# Designing a minibinder against a DUF4142 protein

The target is a DUF4142 domain-containing protein from an Acetobacteraceae bacterium.

Target sequence: MRTTALLAGAIAASLAASAHAQNAPDRNAQSQGAPPAATGRTEESARITGTAGERAEVLKAPEFARLAATGGMFEIQSGRLALDRTQRQELRDFARQMVNDHTRSLDQLRGMMQRDAALHGVQMPQDLDPQRQRWMTQLHAASGKDFDDPYIQSQREALLIEVDMFRNYAEAGDNAQLKQWAGRMLPVLRQQLEKIQSIRPT

Starting binder sequence: MKAKLSFEDVVEIYKKRGPYGNGPTSWLYEVADYVKKQGASKEEAVKFLESFYPFAKKNYPSFSSNEAAEQAFEQVKKILES

All structures and outcomes here are computed predictions, and none has been confirmed by experiment.

## Mutant 1

The binder's loop residue Gly23 only grazes target Gln77, while its Ala68, in helix 4, rests against target Gln133. What does Gly23→Thr + Ala68→Ser do?

Result: The pair is expected to enhance affinity and is carried forward. Thr23 hydrogen-bonds to target Gln77 and Asp127 and nestles against the latter, whereas Ser68 makes only faint contacts. Threonine's hydroxyl plausibly suits this polar patch, but neither mutation is tested alone.

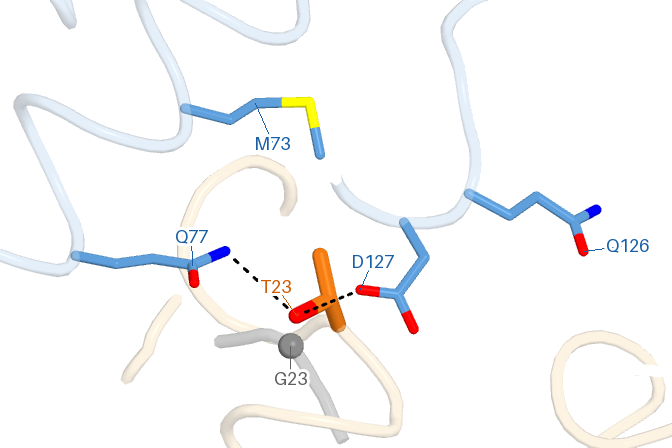
Gly23→Thr near target Met73, Gln77, Gln126 and Asp127, with the old side chain gray, the new one orange and target residues blue. In every panel, a dashed line is a polar contact in that particular model; the text goes by what most predictions agree on, which may be fewer bonds.

## Mutant 2

Tyr29, in binder helix 2, hydrogen-bonds to target Thr137 and leans on His140. How does Tyr29→Phe compare with the best design so far?

Result: Computed binding is about the same, so tyrosine stays. Phe29 lies against both target residues, and binder Gln75 picks up a hydrogen bond to Thr137. The ring probably matters more than its hydroxyl.

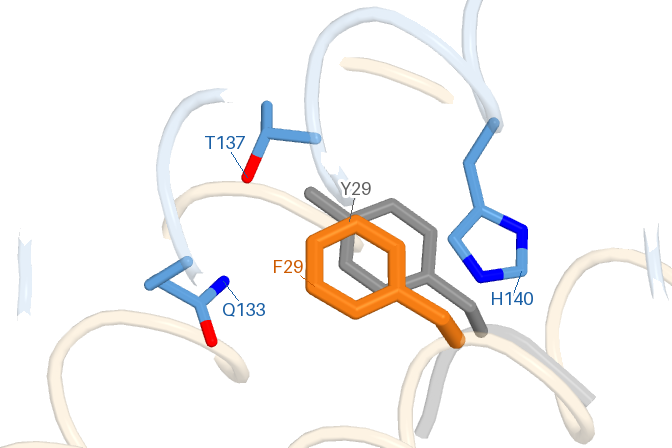
Tyr29→Phe beside target Gln133, Thr137 and His140.

## Mutant 3

Also in helix 2, binder Thr25 hydrogen-bonds to target Asp127 and Gln133 and sits snugly against Gln133. What follows from Thr25→Ser?

Result: There is no clear predicted change, and Thr25 is retained. Serine preserves the hydrogen bonds but gives up the packing, while binder Asn66 and Ser68 settle against target Asp127. The shared hydroxyl seems to do the main work.

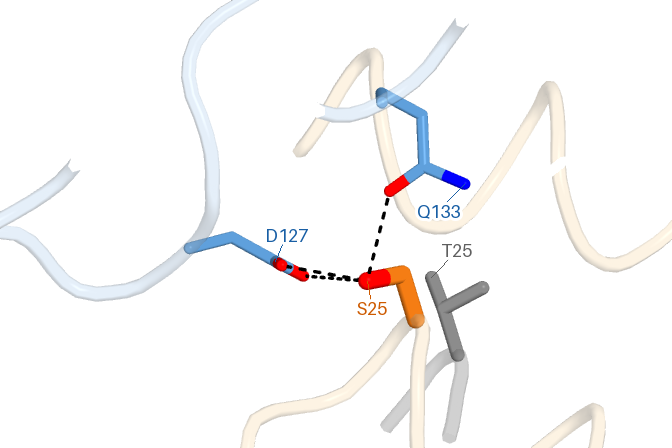
Thr25→Ser with target Asp127 and Gln133.

## Mutant 4

Gln75, in binder helix 4, has no consistent contact with the target. What is the effect of Gln75→Leu?

Result: Expected affinity holds level, and the mutation is set aside. Leu75 just brushes target Thr137, probably burying too little nonpolar surface to matter.

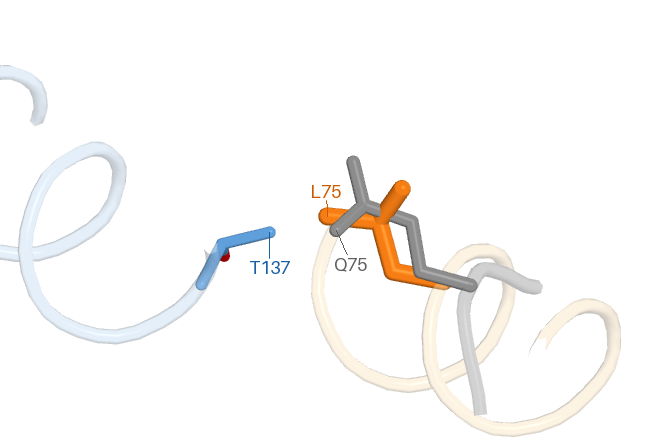
Gln75→Leu near target Thr137.

## Mutant 5

The binder's loop residue Ser62 rests against target Gln126. How does Ser62→Tyr fare?

Result: Computed binding hardly moves, so serine remains. The binder shifts on the target, and Tyr62 still meets Gln126. The ring apparently fits without adding anything useful.

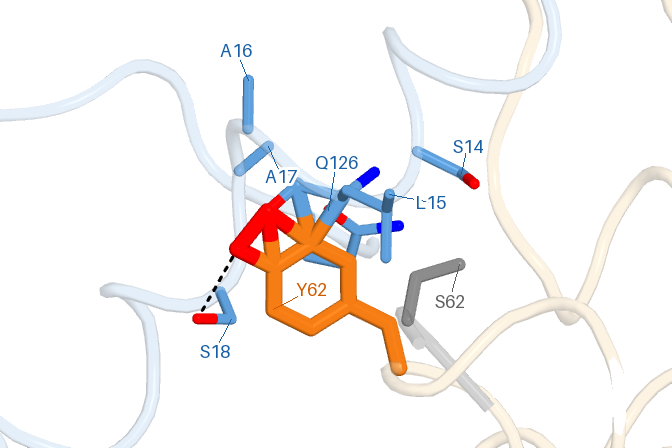
Ser62→Tyr with target Ser14 through Ser18 and Gln126, the old binder overlaid on the new pose.

## Mutant 6

The binder's loop residue Tyr20 nestles among target Ile76, Thr103, Leu106, Asp107, Arg110 and Met124. It hydrogen-bonds to Asp107 and the backbone of Leu106 and Asp107, while its own backbone bonds to Gln77. What happens with Tyr20→His?

Result: This is a predicted loss, and Tyr20 stays. In a shifted pose, His20 touches Thr103 and hydrogen-bonds to Asp107 and Arg110, but loses Ile76, Leu106 and Met124. The smaller, more polar ring likely cannot fill the pocket's hydrophobic part or reach the backbone that tyrosine binds.

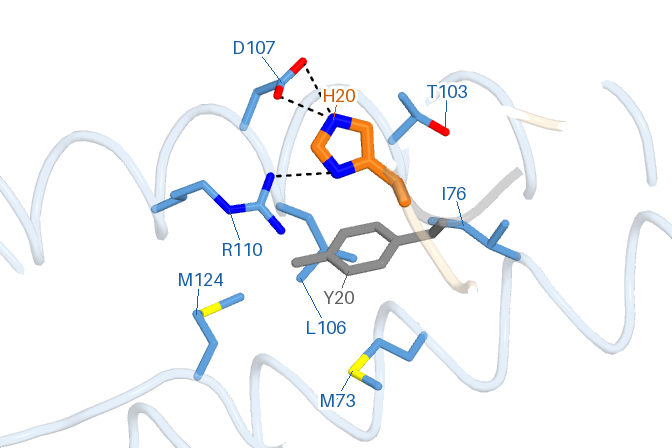
Tyr20→His among target Met73, Ile76, Thr103, Leu106, Asp107, Arg110 and Met124.

## Mutant 7

Arg17, in binder helix 1, hydrogen-bonds through its backbone to target Arg80. In the starting design, it also lies near that residue's positive charge and forms a salt bridge with target Asp84. What does Arg17→Leu bring?

Result: Computed binding goes up, making this the best design so far. Leu17 keeps the backbone bond and adds no contact, so the cause is uncertain. Its branched, nonpolar side chain may support the local backbone while sparing Arg80 a like charge.

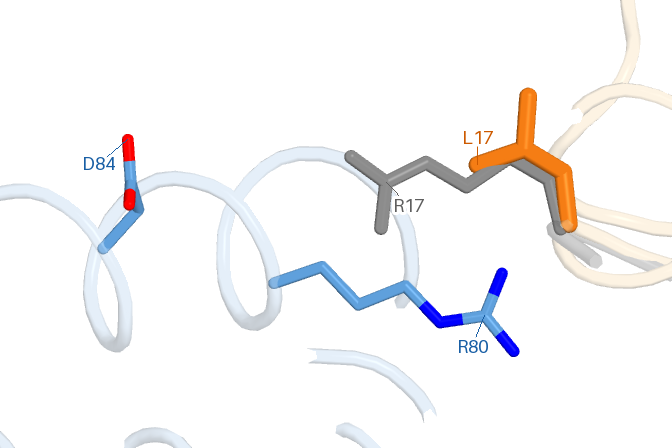
Arg17→Leu beside target Arg80 and Asp84.

## Mutant 8

The binder's loop residue Gly21 lightly touches target Gln77 and Arg80, and its Thr25 fits against and hydrogen-bonds to target Asp127 and Gln133. What comes of Gly21→Asn + Thr25→Lys?

Result: The pair is expected to reduce affinity sharply and is dropped. Asn21 presses on Gln77, and Lys25 lies along Gln133 without threonine's hydrogen bonds. The binder moves, breaking the bonds from its Leu17 to Arg80 and its Thr23 to Gln77. Both side chains may be too large for their places, though their effects cannot be separated.

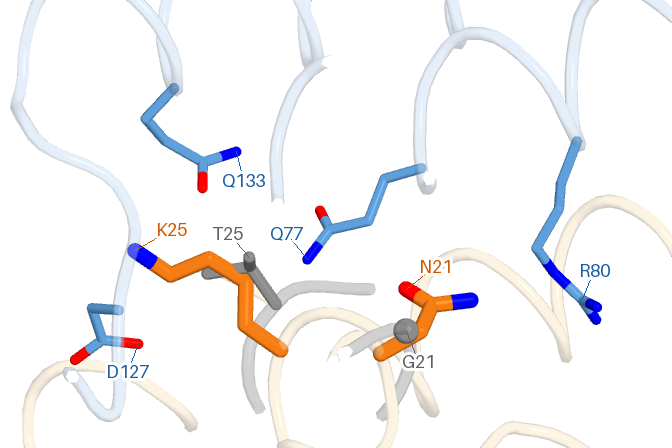
Gly21→Asn + Thr25→Lys with target Gln77, Arg80, Asp127 and Gln133.

## Mutant 9

Binder Leu17 holds target Arg80 through a backbone hydrogen bond. What is the outcome of Leu17→Gly?

Result: Computed binding goes down, and leucine is kept. Gly17 only skims Arg80 as the binder repositions. Binder Glu30 gains a salt bridge to Arg80, but binder Tyr20 and Thr23 lose their hydrogen bonds to target Gln77. Glycine's flexibility may loosen the helix and the loop that follows.

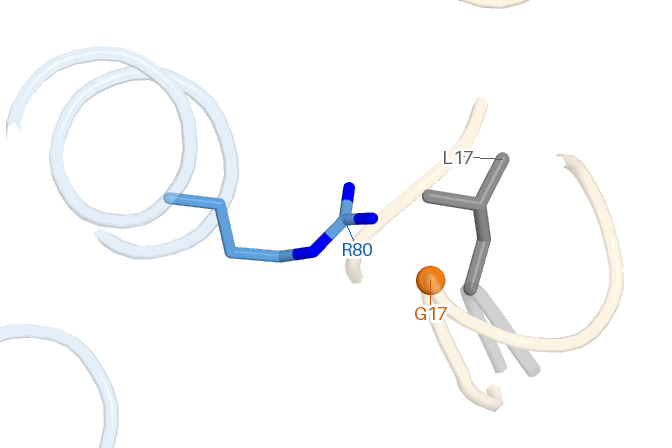
Leu17→Gly next to target Arg80.

## Mutant 10

With binder Leu17 still bonded through its backbone to target Arg80, how does Leu17→Gln perform?

Result: A predicted loss leaves leucine in place. The backbone bond survives, and the shifted binder even gains a salt bridge from its Asp33 to target Arg85, although its Tyr20 parts from target Met73. These contacts give no clear explanation, but being uncharged is apparently not enough at position 17.

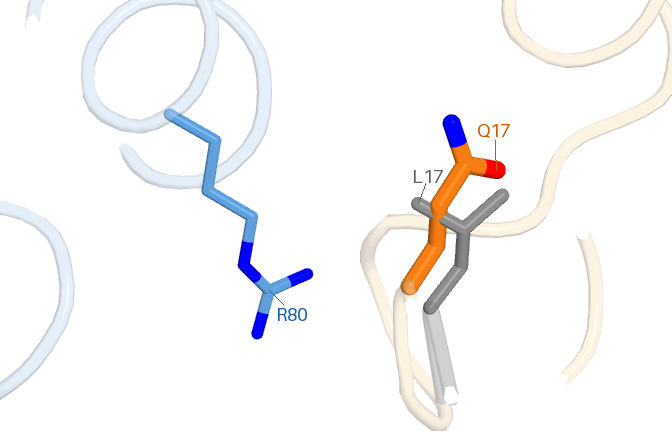
Leu17→Gln next to target Arg80.

## Mutant 11

Binder Leu17 has its backbone bond to target Arg80, and binder Pro24, in helix 2, sits against target Asp127. What does Leu17→Met + Pro24→Lys do?

Result: Computed binding goes down, so neither mutation is adopted. Met17 retains the bond, while Lys24 only grazes target Gln126 and Asp127, forming no salt bridge. The binder shifts, and its Ser62 leaves Gln126. Losing proline's rigidity and close fit could be responsible, but methionine may contribute too.

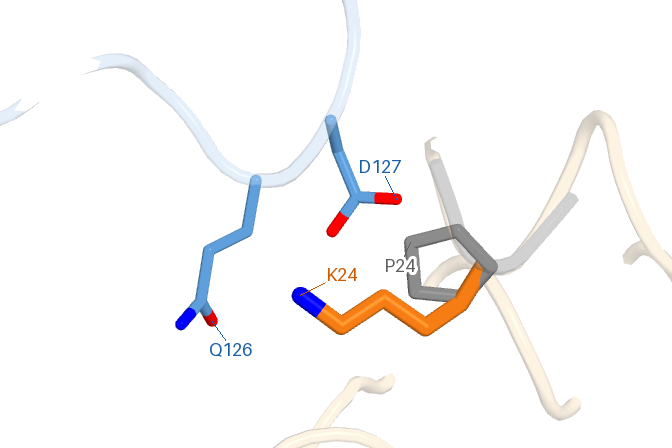
Pro24→Lys near target Gln126 and Asp127.

## Mutant 12

Binder Ser62 lies against target Gln126. What changes with Ser62→Ile?

Result: The mutation is expected to reduce affinity, and serine stays. The binder moves, leaving Ile62 in only marginal contact with Gln126. Since tyrosine is tolerated, size alone is an unlikely cause. Isoleucine's branching near the backbone, or its lack of a polar group, may suit this loop poorly.

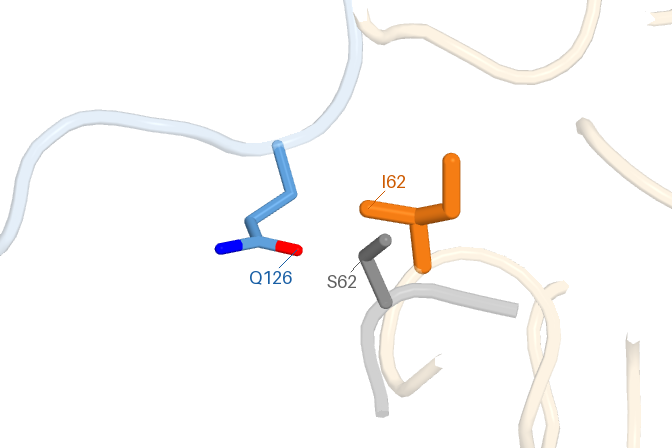
Ser62→Ile beside target Gln126.

## Mutant 13

Binder Tyr29 leans on target His140. What is the effect of Tyr29→Trp?

Result: This is a predicted gain, and the mutant becomes the best design so far. Trp29 still meets His140, and in the adjusted pose binder Thr25 gains a backbone hydrogen bond to target Asp127. The broader ring may cover the histidine better than tyrosine or phenylalanine does, or seat helix 2 more favorably.

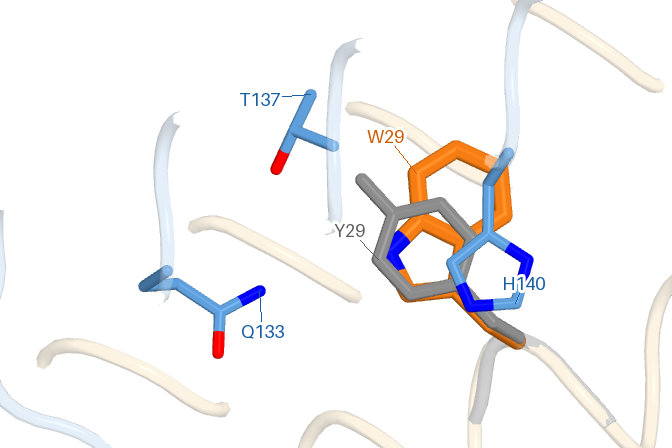
Tyr29→Trp with target Gln133, Thr137 and His140, the old binder overlaid on the new pose.

## Mutant 14

Gln71, in binder helix 4, makes no lasting contact with the target. How does Gln71→Thr compare?

Result: Expected affinity is essentially unchanged, so glutamine is retained. Although the binder shifts, Thr71 also finds no steady partner, suggesting that this position lies outside the working interface.

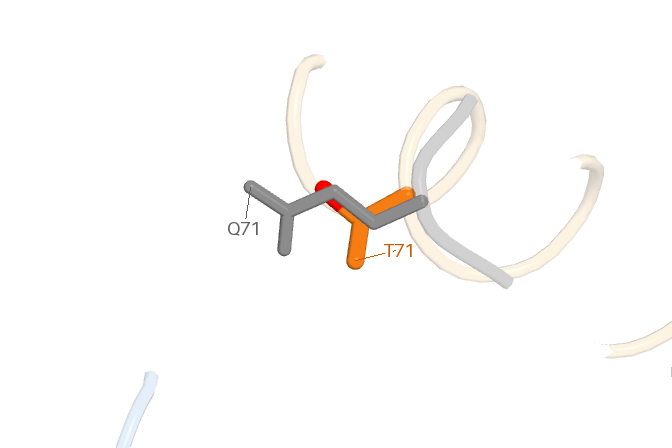
Gln71→Thr, with no target residue close enough to be drawn.

## Mutant 15

Binder Gly21 makes glancing contact with target Gln77 and Arg80. What follows from Gly21→Leu?

Result: Computed binding goes down, and glycine stays. Leu21 fits against target Ile76, Gln77 and Arg80, but the binder is displaced. Its Leu17 loses the hydrogen bond to Arg80, and its Gln75 loses one to target Thr137. A side chain here may wedge the partners apart or restrict the loop, which also fits the mutant containing Asn21.

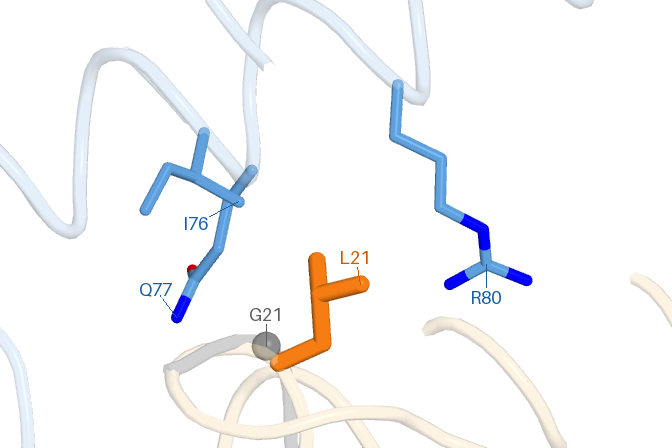
Gly21→Leu against target Ile76, Gln77 and Arg80.

## The best design overall

Mutant 13 is the best design, carrying Arg17→Leu + Gly23→Thr + Ala68→Ser + Tyr29→Trp. It shows a large predicted gain over the starting binder, and its interface is modelled with confidence.

Final binder sequence: MKAKLSFEDVVEIYKKLGPYGNTPTSWLWEVADYVKKQGASKEEAVKFLESFYPFAKKNYPSFSSNESAEQAFEQVKKILES

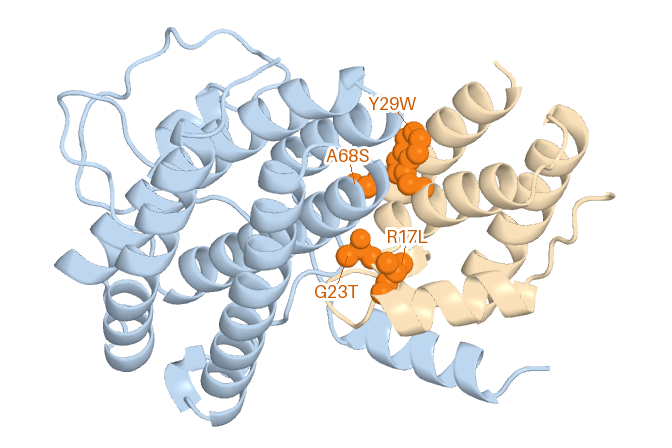
The final complex, with the target pale blue, the binder pale orange and side chains that differ from the start as orange spheres.

## What this target wants from a binder

The predictions favor an interface centered on binder positions 17 to 29. Tyr20 is the anchor, offering a large ring to the pocket lined by target Met73, Ile76, Leu106 and Met124, along with hydrogen bonding around Asp107. Leucine does best among the residues tried at 17, whose backbone holds target Arg80, and glycine does best at 21.

The polar patch of target Gln77, Asp127 and Gln133 appears to suit small hydroxyl-bearing side chains: threonine at binder position 23, and threonine or serine at 25, with Pro24 between them. Thr23 and Ser68 are supported only as a pair. Position 29 favors a broad aromatic ring, preferably tryptophan, against target His140.

At the edges, binder position 62 accepts serine or tyrosine beside target Gln126, and the mutations tried at 71 and 75 make little difference. The final model also has salt bridges from binder Asp33 and Lys37 to target Arg85 and Asp84, respectively, whose contribution is untested.

The predictions argue against histidine at binder position 20, glycine or glutamine at 17, bulk at 21 and isoleucine at 62. Lysine at 24 or 25 and methionine at 17 are suspect, though each appears only alongside another mutation. Extra contacts deserve caution when they come at the cost of the binder's existing hydrogen bonds to target Gln77 and Arg80.